# An antibody Fv against a bacterial pathogenicity locus protein

The target was a bacterial protein annotated as "pathogenicity locus", or possibly one domain of it.

Target sequence: MPFSKEEKEALIELKGVGPTVIKRFEEIGIHSLEELKQYNAEDIAETVASMLNTTCWKNSPQAKSAINAAISLAKK

The site lay near the start of this sequence, where a helix rich in charged residues ran through a short loop into a second helix. The binder was an antibody Fv made of a heavy (VH) and a light (VL) variable domain.

Starting design: VH: QVQLVQSGAEVKKPGASVKVSCKASGYTFTDFDIHWVRQAPGQGLEWMGRIIPDDGDTKYAPRLQDRVTMTRDTSTSTVYMELSSLRSEDTAVYYCARSRWNLLGYWGQGTTVTVSS VL: DVVMTQSPLSLPVTLGQPASISCKSSQSLLSSDGIDDLNWFQQRPGQSPRRLIYWGDDQSSGVPDRFSGSGSGTDFTLKISRVEAEDVGVYYCMQSVQFPLTFGQGTRLEIK

Computed backbone of the complex, before any changes:
């Protein structure tokens, strides 16, 4: 189930939050801002890294910064 | 709210230059790219180029790259597009559009440039 | 350059009936992250373009639900489930996979 159109448009306004970041949220089971606000960026980055069998997201300050921006939006 | 307000209509002779401004408001100017797209009368849309306001980096359509220059002034949150060596074929409405991920989501009102003898 | 080809170029439609616009690209618009970099715009008479659809099938905020995008790779479709009088205008697809960004020729939608 994807993010709503209003949620997705709010997310893509955030620096670094593009189609890849949103796709990763959806792939690990996060489909709304309400769900997203329950996480921290470290947990999301590790979950994505494990899903993709890589360390790129786990070790990326850019990915973590984008995830934190998205979580901050969700907590508003 | 995001707003892009362009300068007024221009009438030019062939061989002259035109400089169109696009003033941004309602967001952090340096966080998003600005693209320019033009539309000749009765024709479709033609992408002209894009500027990154943060560092001033530009990319131009190959067909226009020797005649177009895009600049910005971060202190006034304004982007400029200058087209030189004007021809009658350059008669068009010129639009600026704000972009992230090349998703031209917000557009200016357009600036009519008429090139005639 | 990526060539974008729309059909039909002129589309007269009866109010309340569906409409469908095709857009084909000269190369795949599917990016390495699995997103189609295909956008749809509406331009009403005398107005600036307005983004309707991005990434192939994502509807922009404020766009009525009767507009939908579908397709992938090189073949894309914009559908209007029930055409209303306010839908009159020209519709453009645009690829955003690479520079220069390129548009289709436009499809003029009219009420017959």

All complex structures were predicted, and effects on binding were computed from their interfaces rather than measured. Numbering is sequential along each chain, and binder residues are marked VH or VL.

In the starting model, VL lay along target Lys5, Lys8, Glu9 and Ile12 and reached across to Pro19, Thr20 and Lys23. VH met target Glu13 and the loop from Leu14 to Gly18. Each mutant was made from, and compared with, the best design so far, called the working design.

Mutant 1. VL Ser60Asn/Ser61Asp was predicted to be strongly detrimental. In CDR-L2, VL Ser60 had only grazed target Lys5 and Glu9, while the backbone of VL Ser61 had hydrogen-bonded to Glu9. The mutant could not be placed reliably on the target. A new carboxylate beside Glu9 may have been repelled, but the two mutations were not tested separately.

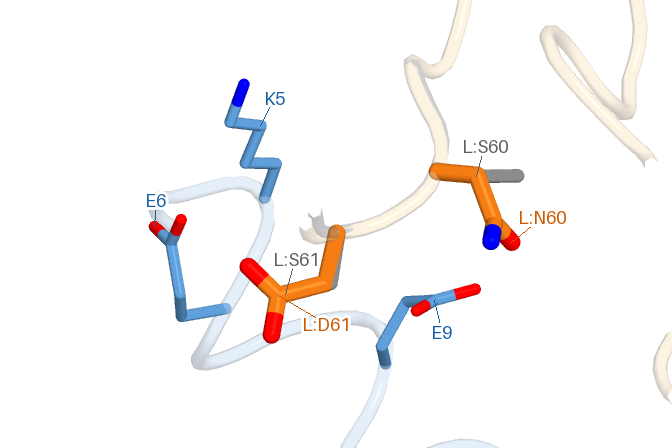
VL Ser60Asn/Ser61Asp laid onto the earlier design's pose, with old side chains in gray, new ones in orange, and target Lys5, Glu6 and Glu9 in blue. Only one of the repeated predictions is pictured each time, with dashes for its possible hydrogen bonds; only those that persist from model to model count as bonds in the text.

Mutant 2. Under VH Phe32Asn with VL Tyr54Thr/Asp58Glu, predicted binding was far worse. VH Phe32 in CDR-H1 had rested against target Glu13, the framework residue VL Tyr54 had covered Lys8, Glu9 and Ile12, and VL Asp58 in CDR-L2 had formed a salt bridge with Lys8. No dependable binding mode remained. Losing two aromatic rings plausibly removed much of the surface that fitted against the helix.

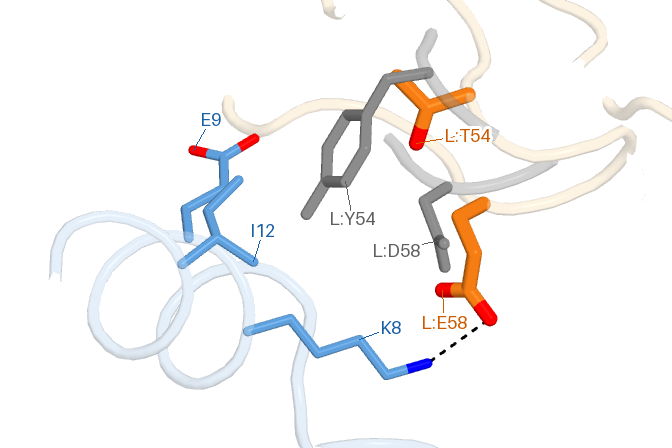
VL Tyr54Thr/Asp58Glu beside target Lys8, Glu9 and Ile12.

Mutant 3. With VL Asp33Leu/Ile35Leu/Trp55Met engineered in, the Fv was modelled as a looser partner. In CDR-L1, VL Leu33 still touched target Thr20, but the hydrogen bonds to Thr20 and Lys23 were gone. VL Leu35 extended its position's reach from Pro19 to both those residues. In CDR-L2, VL Met55 kept only Pro19, where tryptophan had also covered Ile12 and Gly18. Contacts from VL Tyr54 to Lys8 and VL Ser61 to Glu9 vanished too. The added aliphatic packing apparently could not repay these losses.

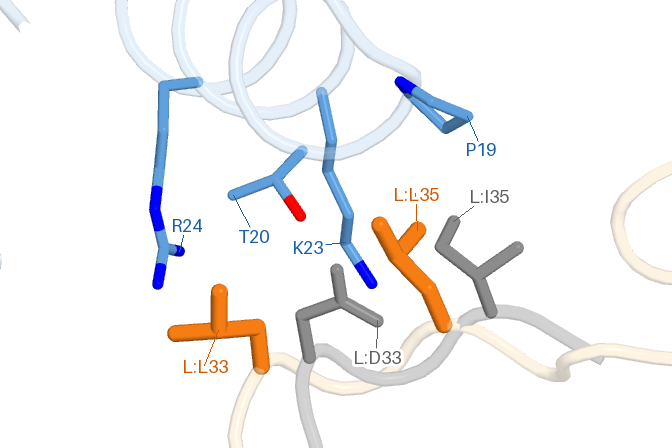
VL Asp33Leu/Ile35Leu beside target Pro19, Thr20, Lys23 and Arg24.

Mutant 4. Introducing VH Phe32His/Trp101Val with VL Ser61Glu gave much looser predicted binding. VH Trp101 in CDR-H3 had lain along target Gly16, Val17 and Gly18 and hydrogen-bonded to the Val17 backbone. Valine has a short side chain with no donor, and glutamate again put an acid near target Glu9. Either change, or the altered ring against Glu13, might explain why no trustworthy complex emerged.

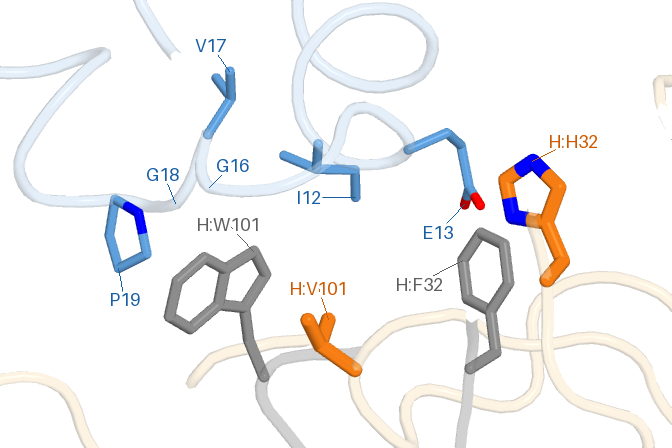
VH Phe32His/Trp101Val beside target Ile12, Glu13 and Gly16 to Pro19.

Mutant 5. VH Trp101Arg was predicted to be beneficial. Arginine kept the hydrogen bond to the target's Val17 backbone and the contact with Gly18, but gave up the packing against Gly16 and Val17. Nearby, VL Asp33 gained Pro19 and lost its bond to Lys23, VL Trp55 exchanged Gly18 for Lys8, and VL Tyr54 left Lys8. A flexible hydrogen-bond donor may have suited the exposed backbone of this glycine-rich loop. This mutant became the working design.

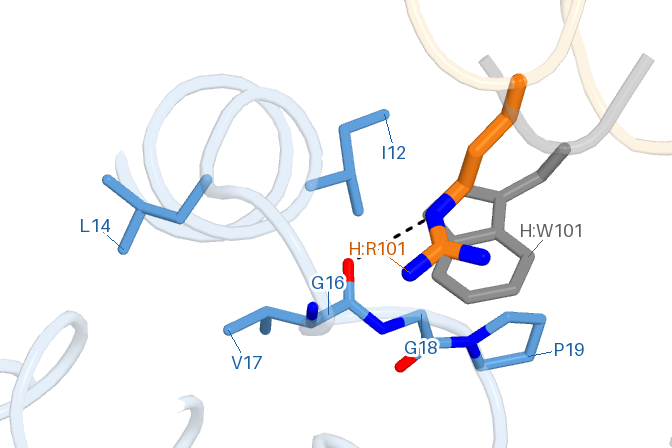
VH Trp101Arg beside target Ile12, Leu14 and Gly16 to Pro19.

Mutant 6. Under VL Tyr54Phe, computed binding was worse. Both rings rested on target Ile12, so the contacts did not explain the difference. The hydroxyl, the only group removed, appeared to matter in this polar neighbourhood.

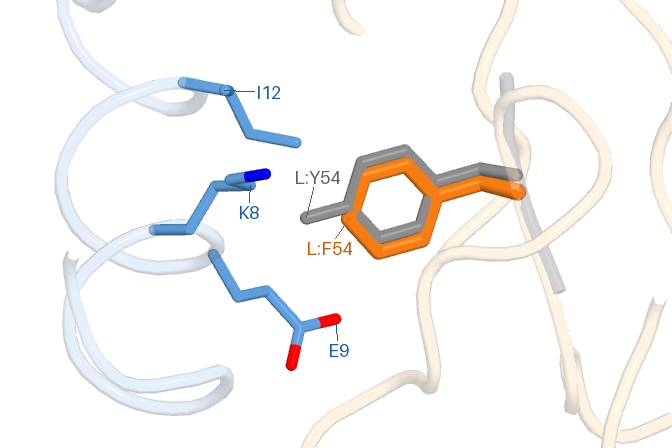
VL Tyr54Phe beside target Lys8, Glu9 and Ile12.

Mutant 7. With VL Gly34Asp/Ile35Val/Asp57Ser built in, the Fv was predicted to be a tighter partner. VL Val35 met target Pro19 as isoleucine had, while VL positions 34 in CDR-L1 and 57 in CDR-L2 made no lasting target contact before or after. The contacts gave no reason for the gain, and no single mutation could be credited. All three were carried forward.

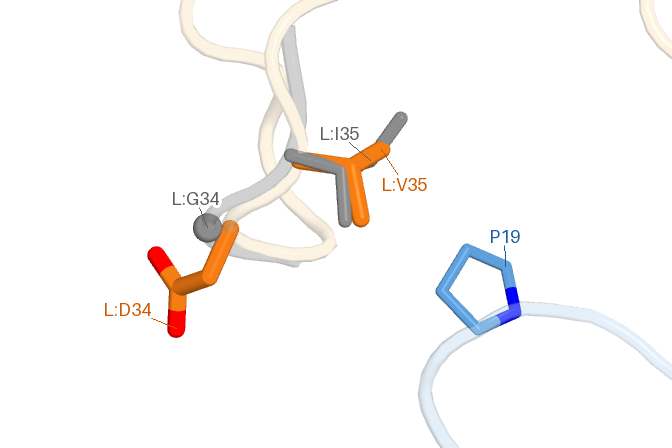
VL Gly34Asp/Ile35Val beside target Pro19.

Mutant 8. Introducing VH Asp54Glu left predicted binding about steady. Neither acid at this CDR-H2 position engaged the target consistently, despite the longer reach of glutamate. The mutation was not kept.

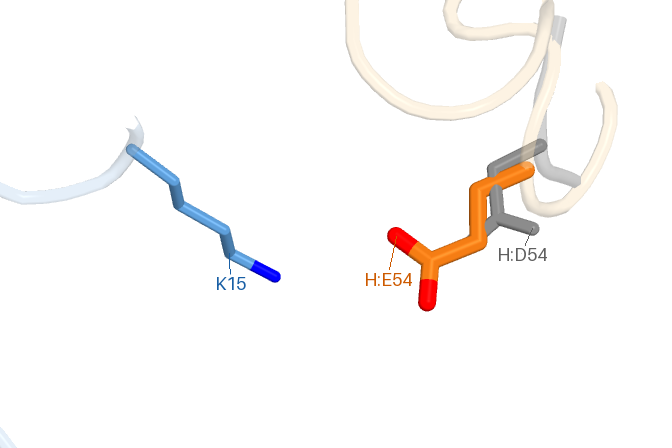
VH Asp54Glu with target Lys15.

Mutant 9. VL Leu101Phe was computed to be largely inconsequential. This CDR-L3 position had no stable contact with the target in either form. VH Arg101 picked up some packing against target Val17 without evident benefit, and the working design stayed as it was.

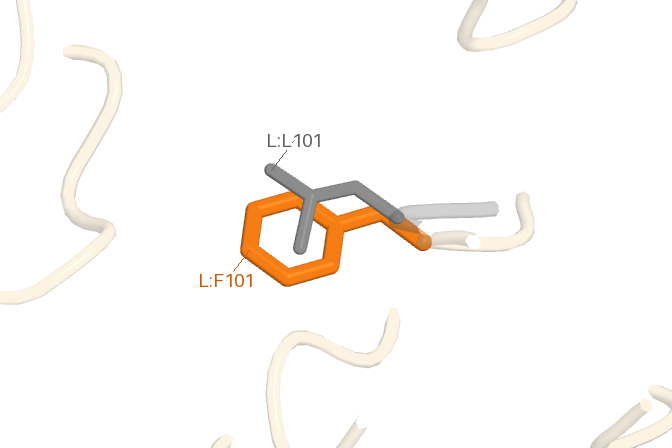
VL Leu101Phe, with no target residue near enough to be drawn.

Mutant 10. Under VH Arg100Phe with VL Gln59Asp/Ser60Arg, modelled binding was far worse. VH Arg100 in CDR-H3 had hydrogen-bonded to the backbone of target Glu13 and lain against Glu13 and Lys15, while VL Gln59 in CDR-L2 had hydrogen-bonded to Lys5. The mutant found no convincing placement. A phenyl ring cannot replace arginine as a donor, and VL Arg60 may have repelled Lys5, but the share of each mutation was unknown.

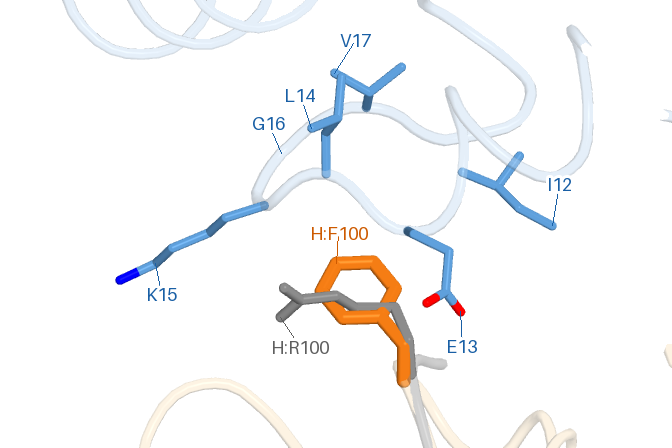
VH Arg100Phe laid onto the earlier design's pose, beside target Ile12 to Val17.

Mutant 11. With VL Ser96Asn engineered in, the Fv was modelled as an essentially unchanged partner. Neither side chain held a contact with the target, which again suggested that CDR-L3 contributed little directly. Serine was retained.

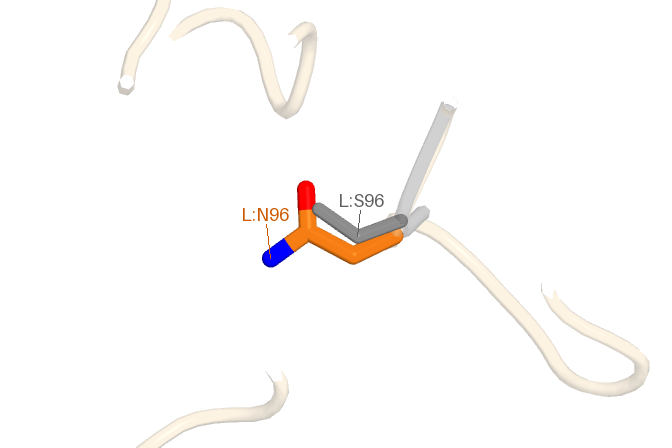
VL Ser96Asn, with no target residue close enough to appear.

Mutant 12. Introducing VH Arg100Tyr with VL Gln59Tyr gave much looser computed binding. Bulky rings replaced the flexible polar side chains that had bonded to the target's Glu13 backbone and Lys5, and the complex could no longer be modelled with confidence. Tyrosine can form hydrogen bonds, but perhaps not with the geometry needed at one or both positions.

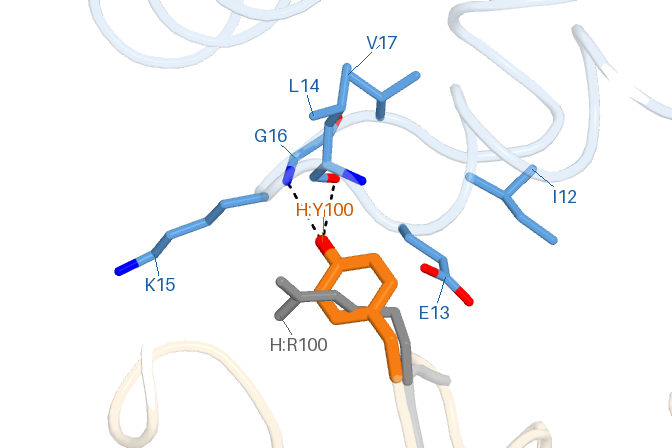
VH Arg100Tyr beside target Ile12 to Val17.

Mutant 13. VH Phe32Lys/Arg100Glu was predicted to be detrimental. VH Lys32 stayed against target Glu13 and added a hydrogen bond to its backbone. VH Glu100 also touched Glu13, but lost arginine's backbone bond and its contact with Lys15. Those losses, together with the meeting of two acids, probably outweighed anything the lysine supplied.

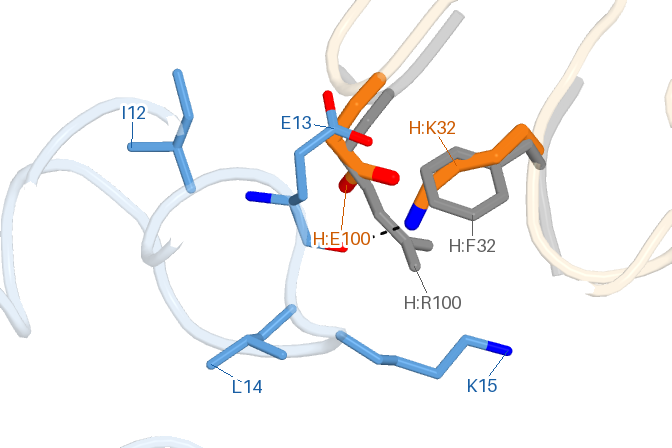
VH Phe32Lys/Arg100Glu beside target Ile12, Glu13, Leu14 and Lys15.

Mutant 14. Under VL Tyr54Asp, predicted binding was far worse. The tyrosine had covered target Ile12, and this one mutation left the Fv without a well-defined position on the target. Aspartate presumably offered little to a hydrophobic side chain while bringing negative charge near Glu9. Together with mutant 6, this suggested that both the ring and its hydroxyl were useful.

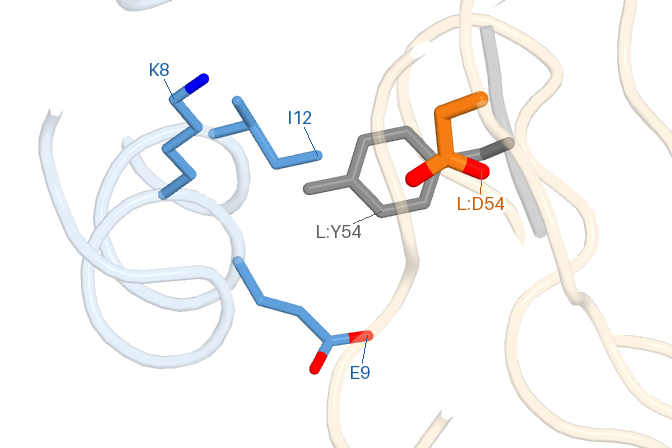
VL Tyr54Asp beside target Lys8, Glu9 and Ile12.

Mutant 15. With VH Arg101Trp and VL Asp33Glu built in, the Fv was expected to bind about as well as before. The restored tryptophan kept the Val17 backbone bond and Gly18 contact on the target, adding packing against Val17 and a bond to the Ile12 backbone. VL Asp33 by now touched only Pro19, whereas glutamate also hydrogen-bonded to the side chain and backbone of Thr20. The extra contacts brought no net gain, possibly because undoing mutant 5 offset a benefit from glutamate. The pair was not adopted.

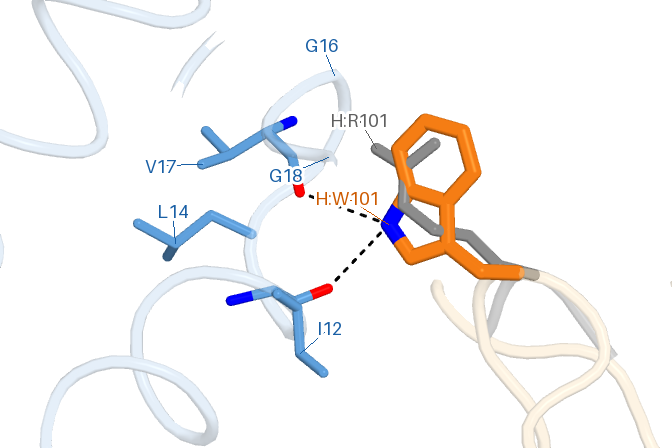
VH Arg101Trp beside target Ile12, Leu14, Gly16, Val17 and Gly18.

Mutant 16. Introducing VL Asp33Phe/Asp58Leu gave much looser predicted binding. VL Phe33 preserved the contact with target Pro19, but VL Leu58 lost the salt bridge to Lys8 and scarcely reached that residue. The missing charge pair was the likelier cause, although the phenylalanine was not tested alone.

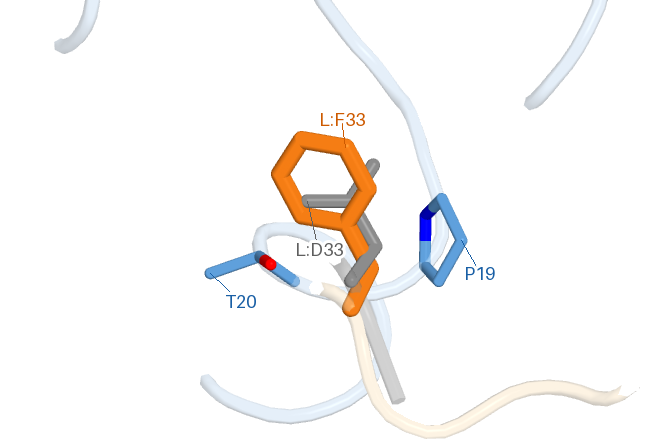
VL Asp33Phe beside target Pro19 and Thr20.

Mutant 17. VH Gly105Pro with VL Asp33Glu was predicted to be beneficial. VL Glu33 kept target Pro19 and again bonded to both the side chain and backbone of Thr20. VH Pro105 brushed Glu13, where glycine had made no lasting contact. In addition, VH Arg100 gained packing against Leu14, and VH Arg101 bonded to the Ile12 backbone. Proline may have steadied CDR-H3 while the longer acid reached the start of the second helix, though neither effect was isolated. Both mutations entered the working design.

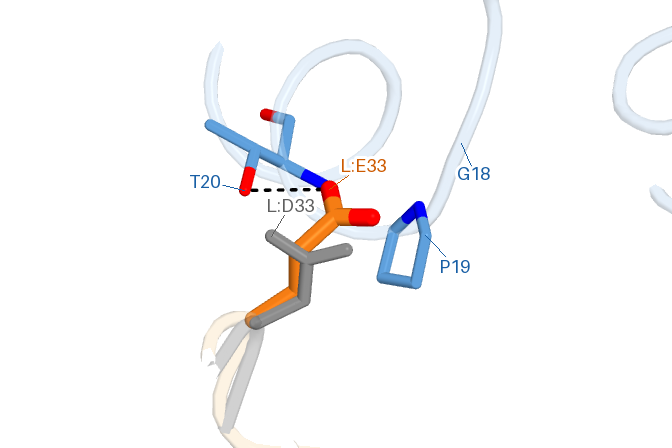
VL Asp33Glu beside target Gly18, Pro19 and Thr20.

Mutant 18. Under VL Gln59Lys, computed binding was worse. Glutamine had lain against target Lys5 and hydrogen-bonded to it, whereas lysine made only glancing contact. The likely reason was that a hydrogen-bond acceptor had been replaced by a like charge.

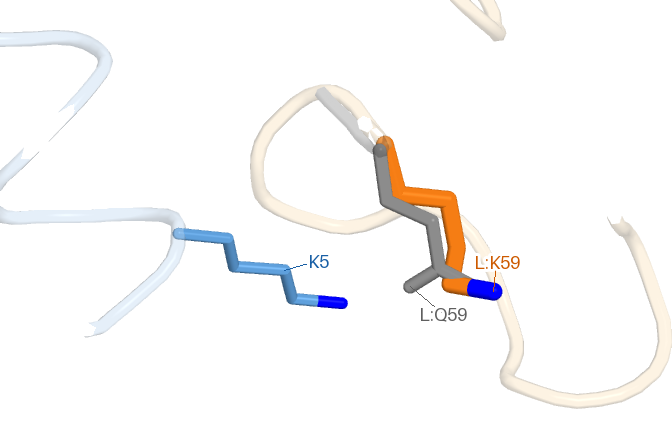
VL Gln59Lys beside target Lys5.

The best design overall was mutant 17, which carried VH Trp101Arg/Gly105Pro and VL Asp33Glu/Gly34Asp/Ile35Val/Asp57Ser. Its interface was modelled with confidence, and its predicted binding was far better than that of the starting design.

Final design: VH: QVQLVQSGAEVKKPGASVKVSCKASGYTFTDFDIHWVRQAPGQGLEWMGRIIPDDGDTKYAPRLQDRVTMTRDTSTSTVYMELSSLRSEDTAVYYCARSRRNLLPYWGQGTTVTVSS VL: DVVMTQSPLSLPVTLGQPASISCKSSQSLLSSEDVDDLNWFQQRPGQSPRRLIYWGSDQSSGVPDRFSGSGSGTDFTLKISRVEAEDVGVYYCMQSVQFPLTFGQGTRLEIK

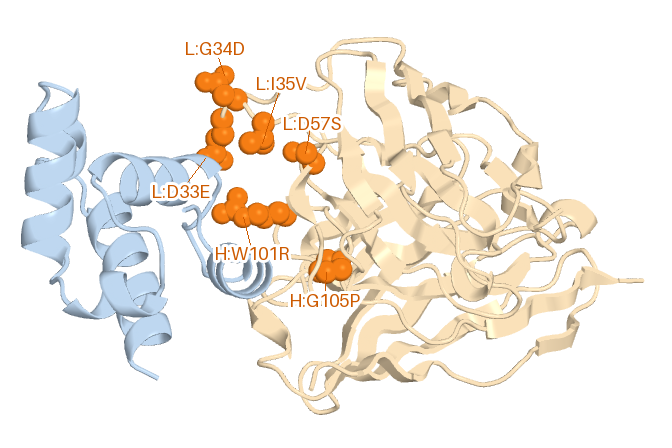
The whole final complex, with the target in pale blue, the binder in pale orange and side chains that differ from the start as orange spheres.

Along the target's first helix, the predictions favored complementary charges around an aromatic centre. Salt bridges joined VL Asp65 to Lys5, VL Asp58 to Lys8, VL Arg51 to Glu9 and VH Arg98 to Glu13, although only VL Asp58 among these was varied. VL Tyr54 and VL Trp55 covered Ile12, and VH Phe32 lay against Glu13. Single mutations gave the clearest support to tyrosine over phenylalanine or aspartate at VL 54, and to glutamine over lysine at VL 59.

At the loop and second helix, the predictions favored long polar side chains that could bond to the target's backbone: arginine at VH 100 for Glu13, arginine at VH 101 for Ile12 and Val17, and glutamate at VL 33 for Thr20, the last in company with proline at VH 105. A small aliphatic residue at VL 35 sufficed for Pro19. On the weaker evidence of combined mutations, the changes to avoid were an acid at VL 61, an aromatic or acidic residue at VH 100, and loss of the aspartate at VL 58 that paired with target Lys8.